Target, a Cyanovirin-N domain-containing protein: MVSVKYALLAFGLLGAAANAAPAPEVDYVSALIPGEGLPSPKELGMTNADLTKPIPEDDLPLDGRHSLPAGISERDLSILEKRTTCRFTDTCKLRDSTACFNYLHRLNTRACTVTRRPGQFCRMGGCSWIGQAAGTNRASSHCRDVARGGKKVNDRCRIFDRIGGFNFAHGNGHVRVTIAGRS

Starting antibody Fv, with each chain numbered sequentially: VH: QVQLVQSGAEVKKPGSSVKVSCKASGYSISDYGTSWVRQAPGQGLEYLGIISLEYDYINYNEKFKGRVTITADKSTSTAYMELSSLRSEDTAVYYCARMDYRYSRRDYKPDVWGQGTMVTVSS VL: DVVMTQSPLSLPVTLGQPASISCRSSQSLNDFYGNNLLYWFQQRPGQSPRRLIYKASNRDSGVPDRFSGSGSGTDFTLKISRVEAEDVGVYYCMQSAEDGYTFGQGTKLEIK

Co-folded model of the target and the binder:
């Protein structure tokens, strides 16, 4: 008796593999510009795979036309989105902003400190993550919380492959995080 | 009921301009992007551009940049597409479409289309 | 610029038989969230285009379950499990991963 069932399953699984031609690779490790006083991706032992790692999206509905989570109205969702301000006058490529997220998140509990003067936490290509103190002269957050704050811009302020706007570091309304193009 | 109604067919001479209107009902054009797509006879669909009043944003297909102008009037709930320096190859059906990007940060897709406006360019 | 290539361009099908349409992108349509920003539209004769499939594999509201989409990266497929007379028309793939929309050339589905 020959296991025809086994052979058919094996062919089905193998047929699912993607074989796309790779695009030219950007060397994110060497191209990413860390903020003043922050270590480089190379000093952190990061790879291009680390910097290009996909980010899980928030659990909120991706398009409001399907269904809303139980107990959440469209008004409630709109109120939550008002914490993130979208600006499309100077935009970033989403992929470049994602590299800055992965970098700042890897810095973890290292201090990301801001003053009233705008300062750059990270730049990748034409995309900058900019910090500024809000309602105070100086403030600090863990760089992980800066990354979490800016992630809201990535998630919510996108037209095509471009993003732009600002939010605040997670849990700290005194650390404003702006994601914008131009250098 | 959500609906997009476009202006009627037009016959134009080469070198002139055409302005196609797209009136939205059942929603505010301030809440959704409006995009323009054309289809020449026997040909496929071709993107022209998009306007979003909410985000003060306009994008044009580079092929048409300099000849296409997209505007919208909130008070009349009407979007417009104007194409200048018309040529015979601009003969096409021109569609407007609503682009839903509110709550979908990664899914900017047309969901409601107008009926189309035939523009014929001939001498 | 992203180039979208459909195959075949003409697809005569016997009523009740399956149909398959291929779409290839010159660049990956992956959006760094695990989505592929690839869409399928149907245009029946004399009508405006209608969205069938969003994000490569999700059926839009009111689309019959005989339509299914699959694929990732650069290679995508639309399948109709059993073609019906109302399925006659032109089918387009579209990408929205880069600076505006780009459509494929279209595939004309006809009943033999």

All structures and effects described here were computed by a prediction model rather than measured, and real binding may differ.

The first trial, VH R105->Y + VL A97->T, left predicted affinity about the same. In CDR-H3, the arginine had rested against target E57 and R156, whereas the tyrosine lay against target D155 and R156, with a backbone hydrogen bond to R158. VL position 97, in CDR-L3, only grazed target D161 with either side chain. The exchange of contacts appeared roughly even, and the starting design remained the current lead.

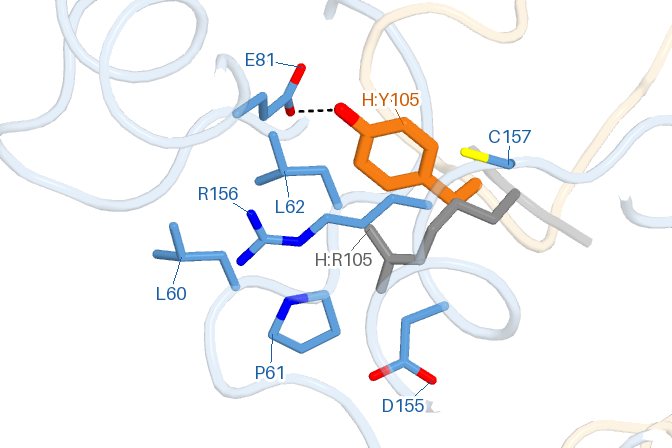
VH R105->Y, with the old side chain in gray, the new in orange, and target residues including D155 and R156 in blue. Only one of the repeated predictions is pictured each time, with dashes for its possible hydrogen bonds; the description keeps to bonds found in a majority of the models.

VH I50->Y + VL F32->Q was predicted to be tolerated, without benefit. The CDR-H2 tyrosine kept isoleucine's contact with target F160 and added I159. The CDR-L1 glutamine preserved a backbone hydrogen bond with target I55 and extended its packing from R95 to L94 and T98. Touching more residues brought no evident advantage, and the pair was not kept.

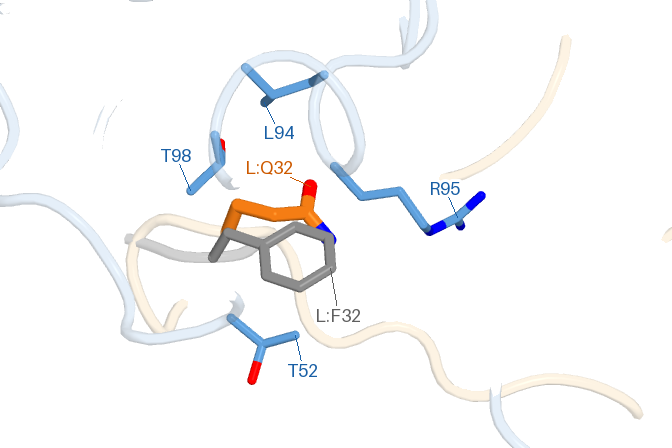
VL F32->Q with target T52, L94, R95 and T98.

The calculation disfavored VH Y55->T + VH D107->P. The CDR-H2 tyrosine had covered a hydrophobic patch formed by target C86, F88 and I159, while the CDR-H3 aspartate had no lasting contact. The variant could not be placed reliably on the target. Threonine may have been too small for the patch, or proline may have distorted its loop.

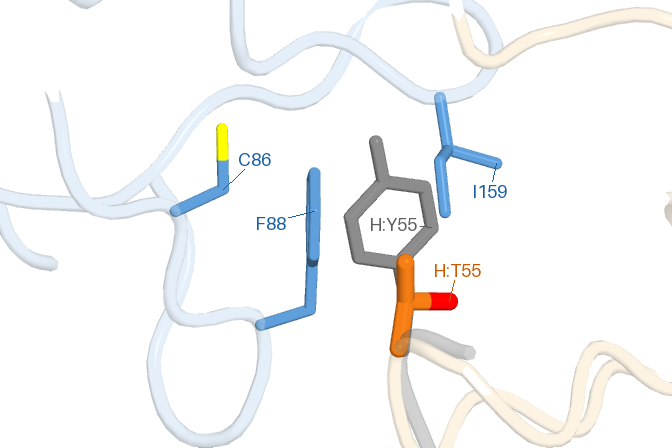
VH Y55->T, superimposed on the current lead's pose, with target C86, F88 and I159.

With VH Y32->L + VL G100->E, predicted affinity was lower. The CDR-H1 tyrosine had made no steady contact, and the CDR-L3 glycine had only brushed target F160. No dependable binding geometry emerged, so contacts could not explain the loss. Either original residue might have helped to shape its loop.

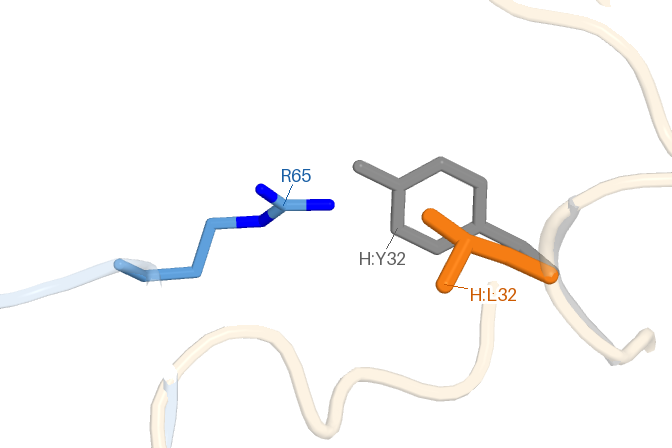
VH Y32->L, overlaid on the current lead's pose, with target R65.

VH S104->D + VH R105->E came out neutral in the calculation. These CDR-H3 positions gave up serine's faint contacts with target L62 and D63 and arginine's packing against E57 and R156. As the antibody shifted, VH Y57 and N59 replaced VH M99 against target F160, and VH Y101 took over from VH Y108 in bonding to the backbone of target R158. This reshuffling may have offset the losses. The current lead stood.

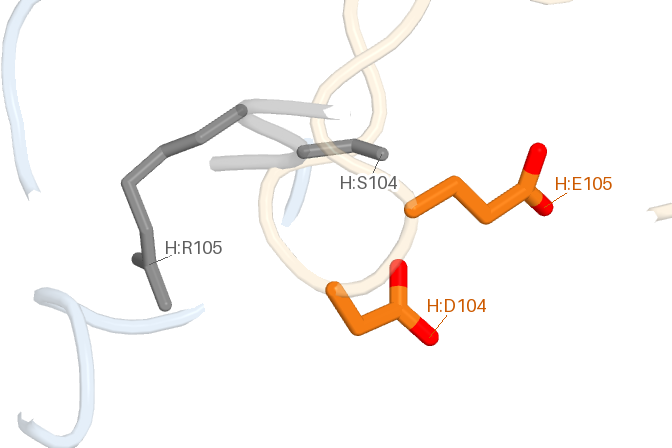
VH S104->D + VH R105->E, with the earlier antibody superimposed on the new pose.

VL A97->R made no appreciable difference to predicted affinity and was set aside. Where alanine had scarcely reached target D161, arginine formed both a salt bridge and a backbone hydrogen bond with it. However, it also approached the positive charge of target R95, and that repulsion plausibly cancelled the benefit.

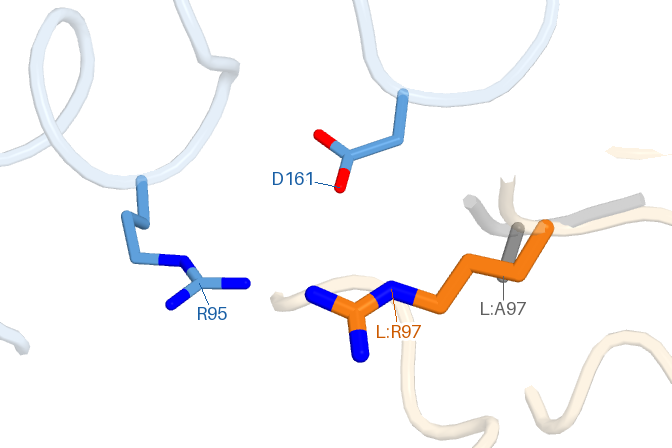
VL A97->R with target R95 and D161.

VH R105->E + VL A97->G was expected to reduce affinity. The original residues had packed against target E57 and R156 and grazed D161, respectively, but the variant gave no trustworthy complex for comparison. Because the same glutamate had been tolerated alongside VH S104->D, extra flexibility from glycine, or this particular combination, was a possible cause.

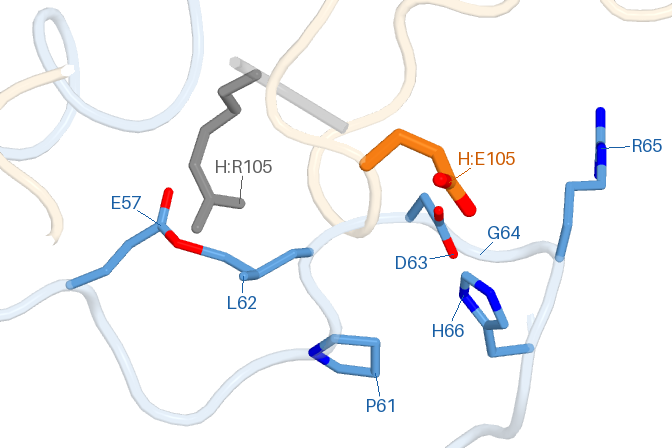
VH R105->E, placed on the current lead's pose, with target E57 and P61 through H66.

On its own, VH R105->P was predicted to be tolerated but did not displace the current lead. The antibody moved, and arginine's packing against target E57 and R156 gave way to glancing contacts with D155 and R158. Together with the earlier neutral replacements, this suggested that the arginine was dispensable.

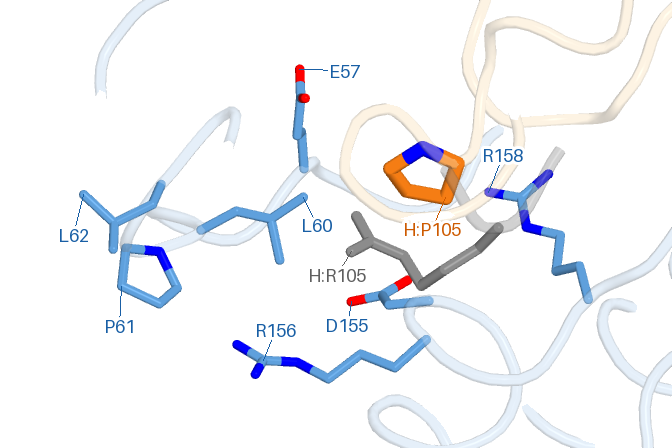
VH R105->P with target residues including E57, D155, R156 and R158.

Predicted affinity held steady with VL F32->W, which was not retained. The larger ring kept the contact with target R95 and added Y28, T52 and T98, while the backbone bond to I55 persisted. Extra aromatic surface apparently offered little here.

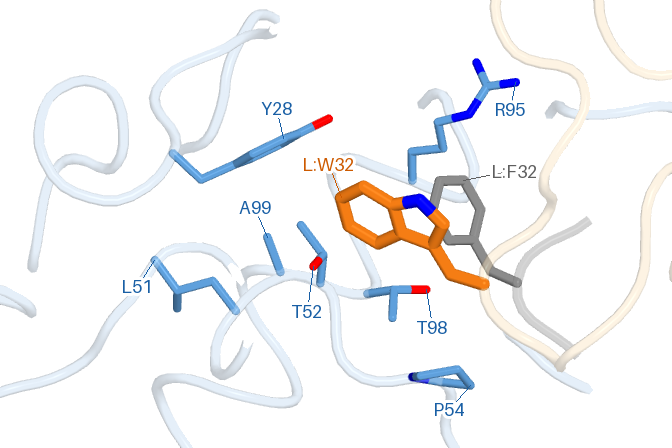
VL F32->W with target residues including Y28, T52, R95 and T98.

VL E98->S produced a predicted gain and became the current lead. The CDR-L3 glutamate had formed salt bridges with target K93 and R95, but also sat near the negatively charged D161. Serine only skimmed target F160 and D161. The pose adjusted, bringing VH Y103 against target L60 and R156, and VL D31 near the like charge of target E57. Relief from repulsion at target D161, and from the cost of stripping water off a carboxylate, may have outweighed the lost salt bridges.

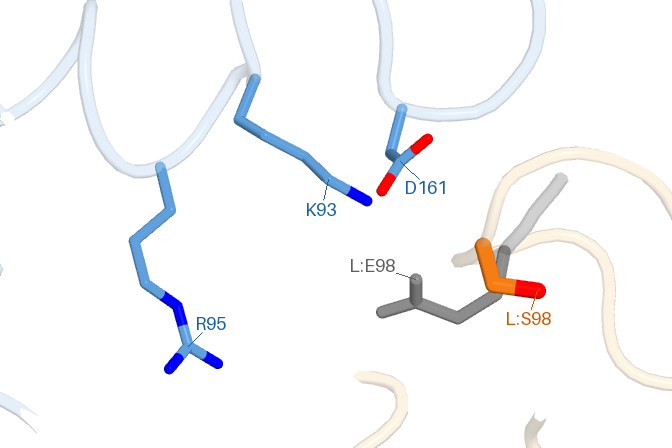
VL E98->S with target K93, R95 and D161.

Added to this design, VL N30->L was predicted to be damaging. Neither asparagine nor leucine held a stable target contact at this CDR-L1 position, so the effect was probably indirect. The antibody repositioned, with VL F32 gaining target P54 while VH Y103 lost its hold on target L60 and R156.

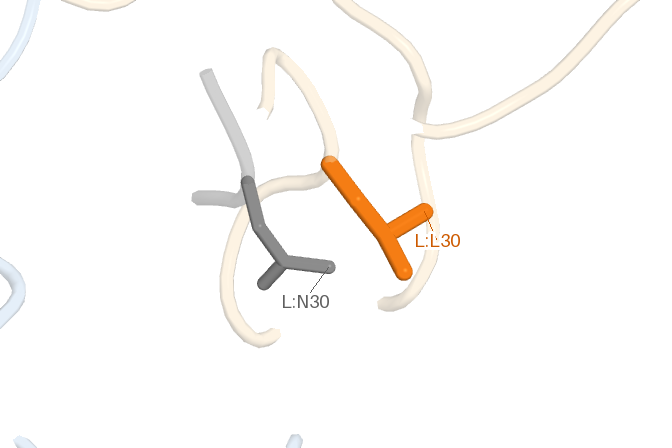
VL N30->L, with no target residue near enough to be shown.

VL G34->F + VL D99->Y gave a predicted loss. In CDR-L1, phenylalanine settled against target P54, which glycine had hardly reached. In CDR-L3, tyrosine leaned on target R162, removing aspartate's repulsion with D161 but also a backbone hydrogen bond to it. The pose changed, and VL F32 traded target T52 for P54. The lost bond or the added bulk could have been responsible.

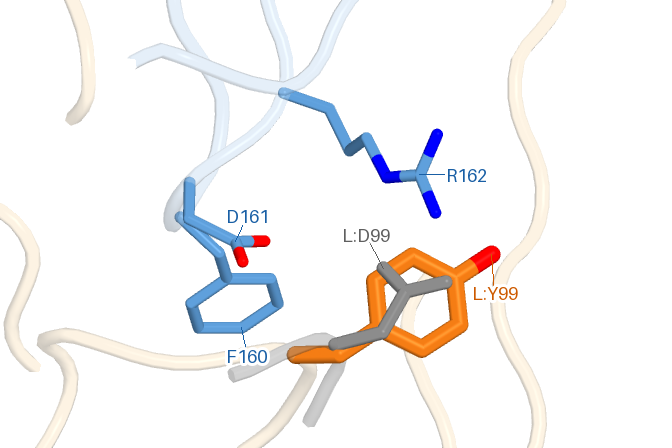
VL D99->Y with target F160, D161 and R162.

VL F32->S was expected to enhance affinity, and it joined VL E98->S in the current lead. Phenylalanine had lain against target T52, R95 and T98. Serine kept the backbone bond with target I55, fitted against the helical residues L94 and T98, and hydrogen-bonded to T98. That bond, absent with glutamine and tryptophan in the starting background, may explain the gain. A shift in pose also brought VH Y57 onto target F88 and parted VL D31 from target E57, although VH Y103 lost its packing.

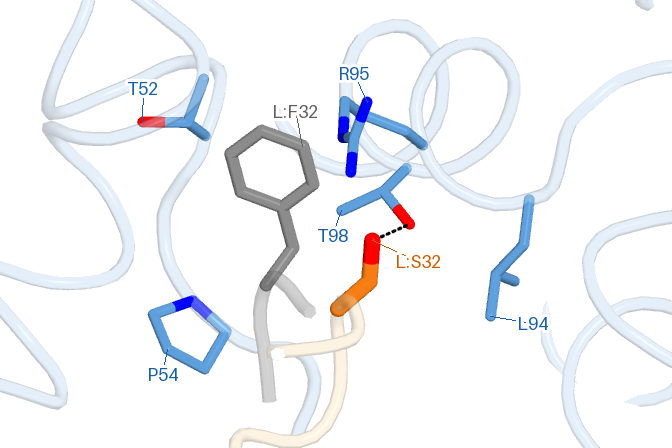
VL F32->S with target T52, P54, L94, R95 and T98.

With VH Y108->Q + VL N30->L, predicted affinity was higher, and both mutations were kept. The CDR-H3 tyrosine had rested on target R158, whereas glutamine lay against I159 and F160 and hydrogen-bonded to the F160 backbone. VL position 30 went from a marginal contact with target R95 to a backbone hydrogen bond. Leucine alone had been disfavored, but that was before VL F32->S, so neither mutation could be given sole credit.

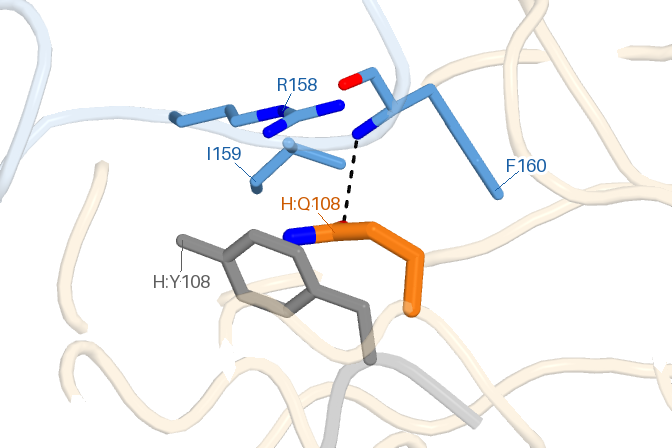
VH Y108->Q with target R158, I159 and F160.

The best design overall carried VH Y108->Q + VL N30->L + VL F32->S + VL E98->S. Its interface was modelled with confidence, and its predicted affinity was far higher than that of the starting antibody.

Its sequence: VH: QVQLVQSGAEVKKPGSSVKVSCKASGYSISDYGTSWVRQAPGQGLEYLGIISLEYDYINYNEKFKGRVTITADKSTSTAYMELSSLRSEDTAVYYCARMDYRYSRRDQKPDVWGQGTMVTVSS VL: DVVMTQSPLSLPVTLGQPASISCRSSQSLLDSYGNNLLYWFQQRPGQSPRRLIYKASNRDSGVPDRFSGSGSGTDFTLKISRVEAEDVGVYYCMQSASDGYTFGQGTKLEIK

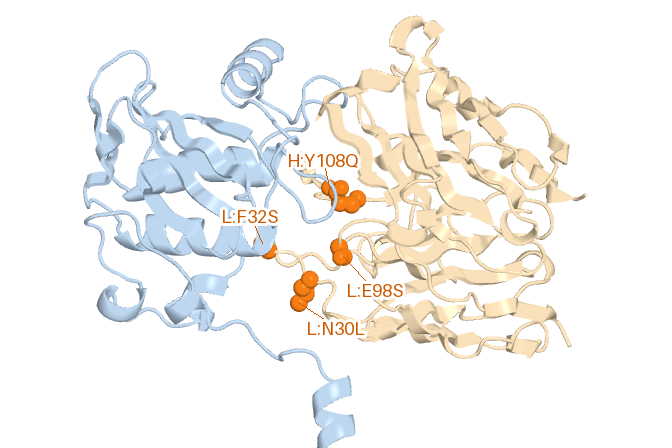
The whole final complex, with the target in pale blue, the antibody in pale orange and the mutated side chains as orange spheres.

The predictions favored a binder that surrounded the target's hydrophobic loop residues with aromatic and aliphatic side chains. VH Y47, I50 and M99 and VL Y101 gathered around target F160, while VH Y55 and Y57 covered target F88 and I159. Well-placed polar groups complemented this packing: glutamine at VH 108 reached the backbone of target F160, serine at VL 32 bonded to target T98, and tyrosine at VL 33 bonded to target N154 and D155. Salt bridges joined VH R106 to target E57 and D155, and VL D31 to target R158.

Near the mixed charges of target R95 and D161, the calculation preferred a small neutral residue to glutamate at VL 98 and found no advantage in arginine at VL 97. Enlarging VL 32 or varying VH 105 brought no predicted gain. The changes to avoid, with the caveat that each was tested only in a pair, were shrinking VH Y55 or Y32, placing proline at VH 107 or glycine at VL 97, and putting larger residues at VL G34, D99 or G100.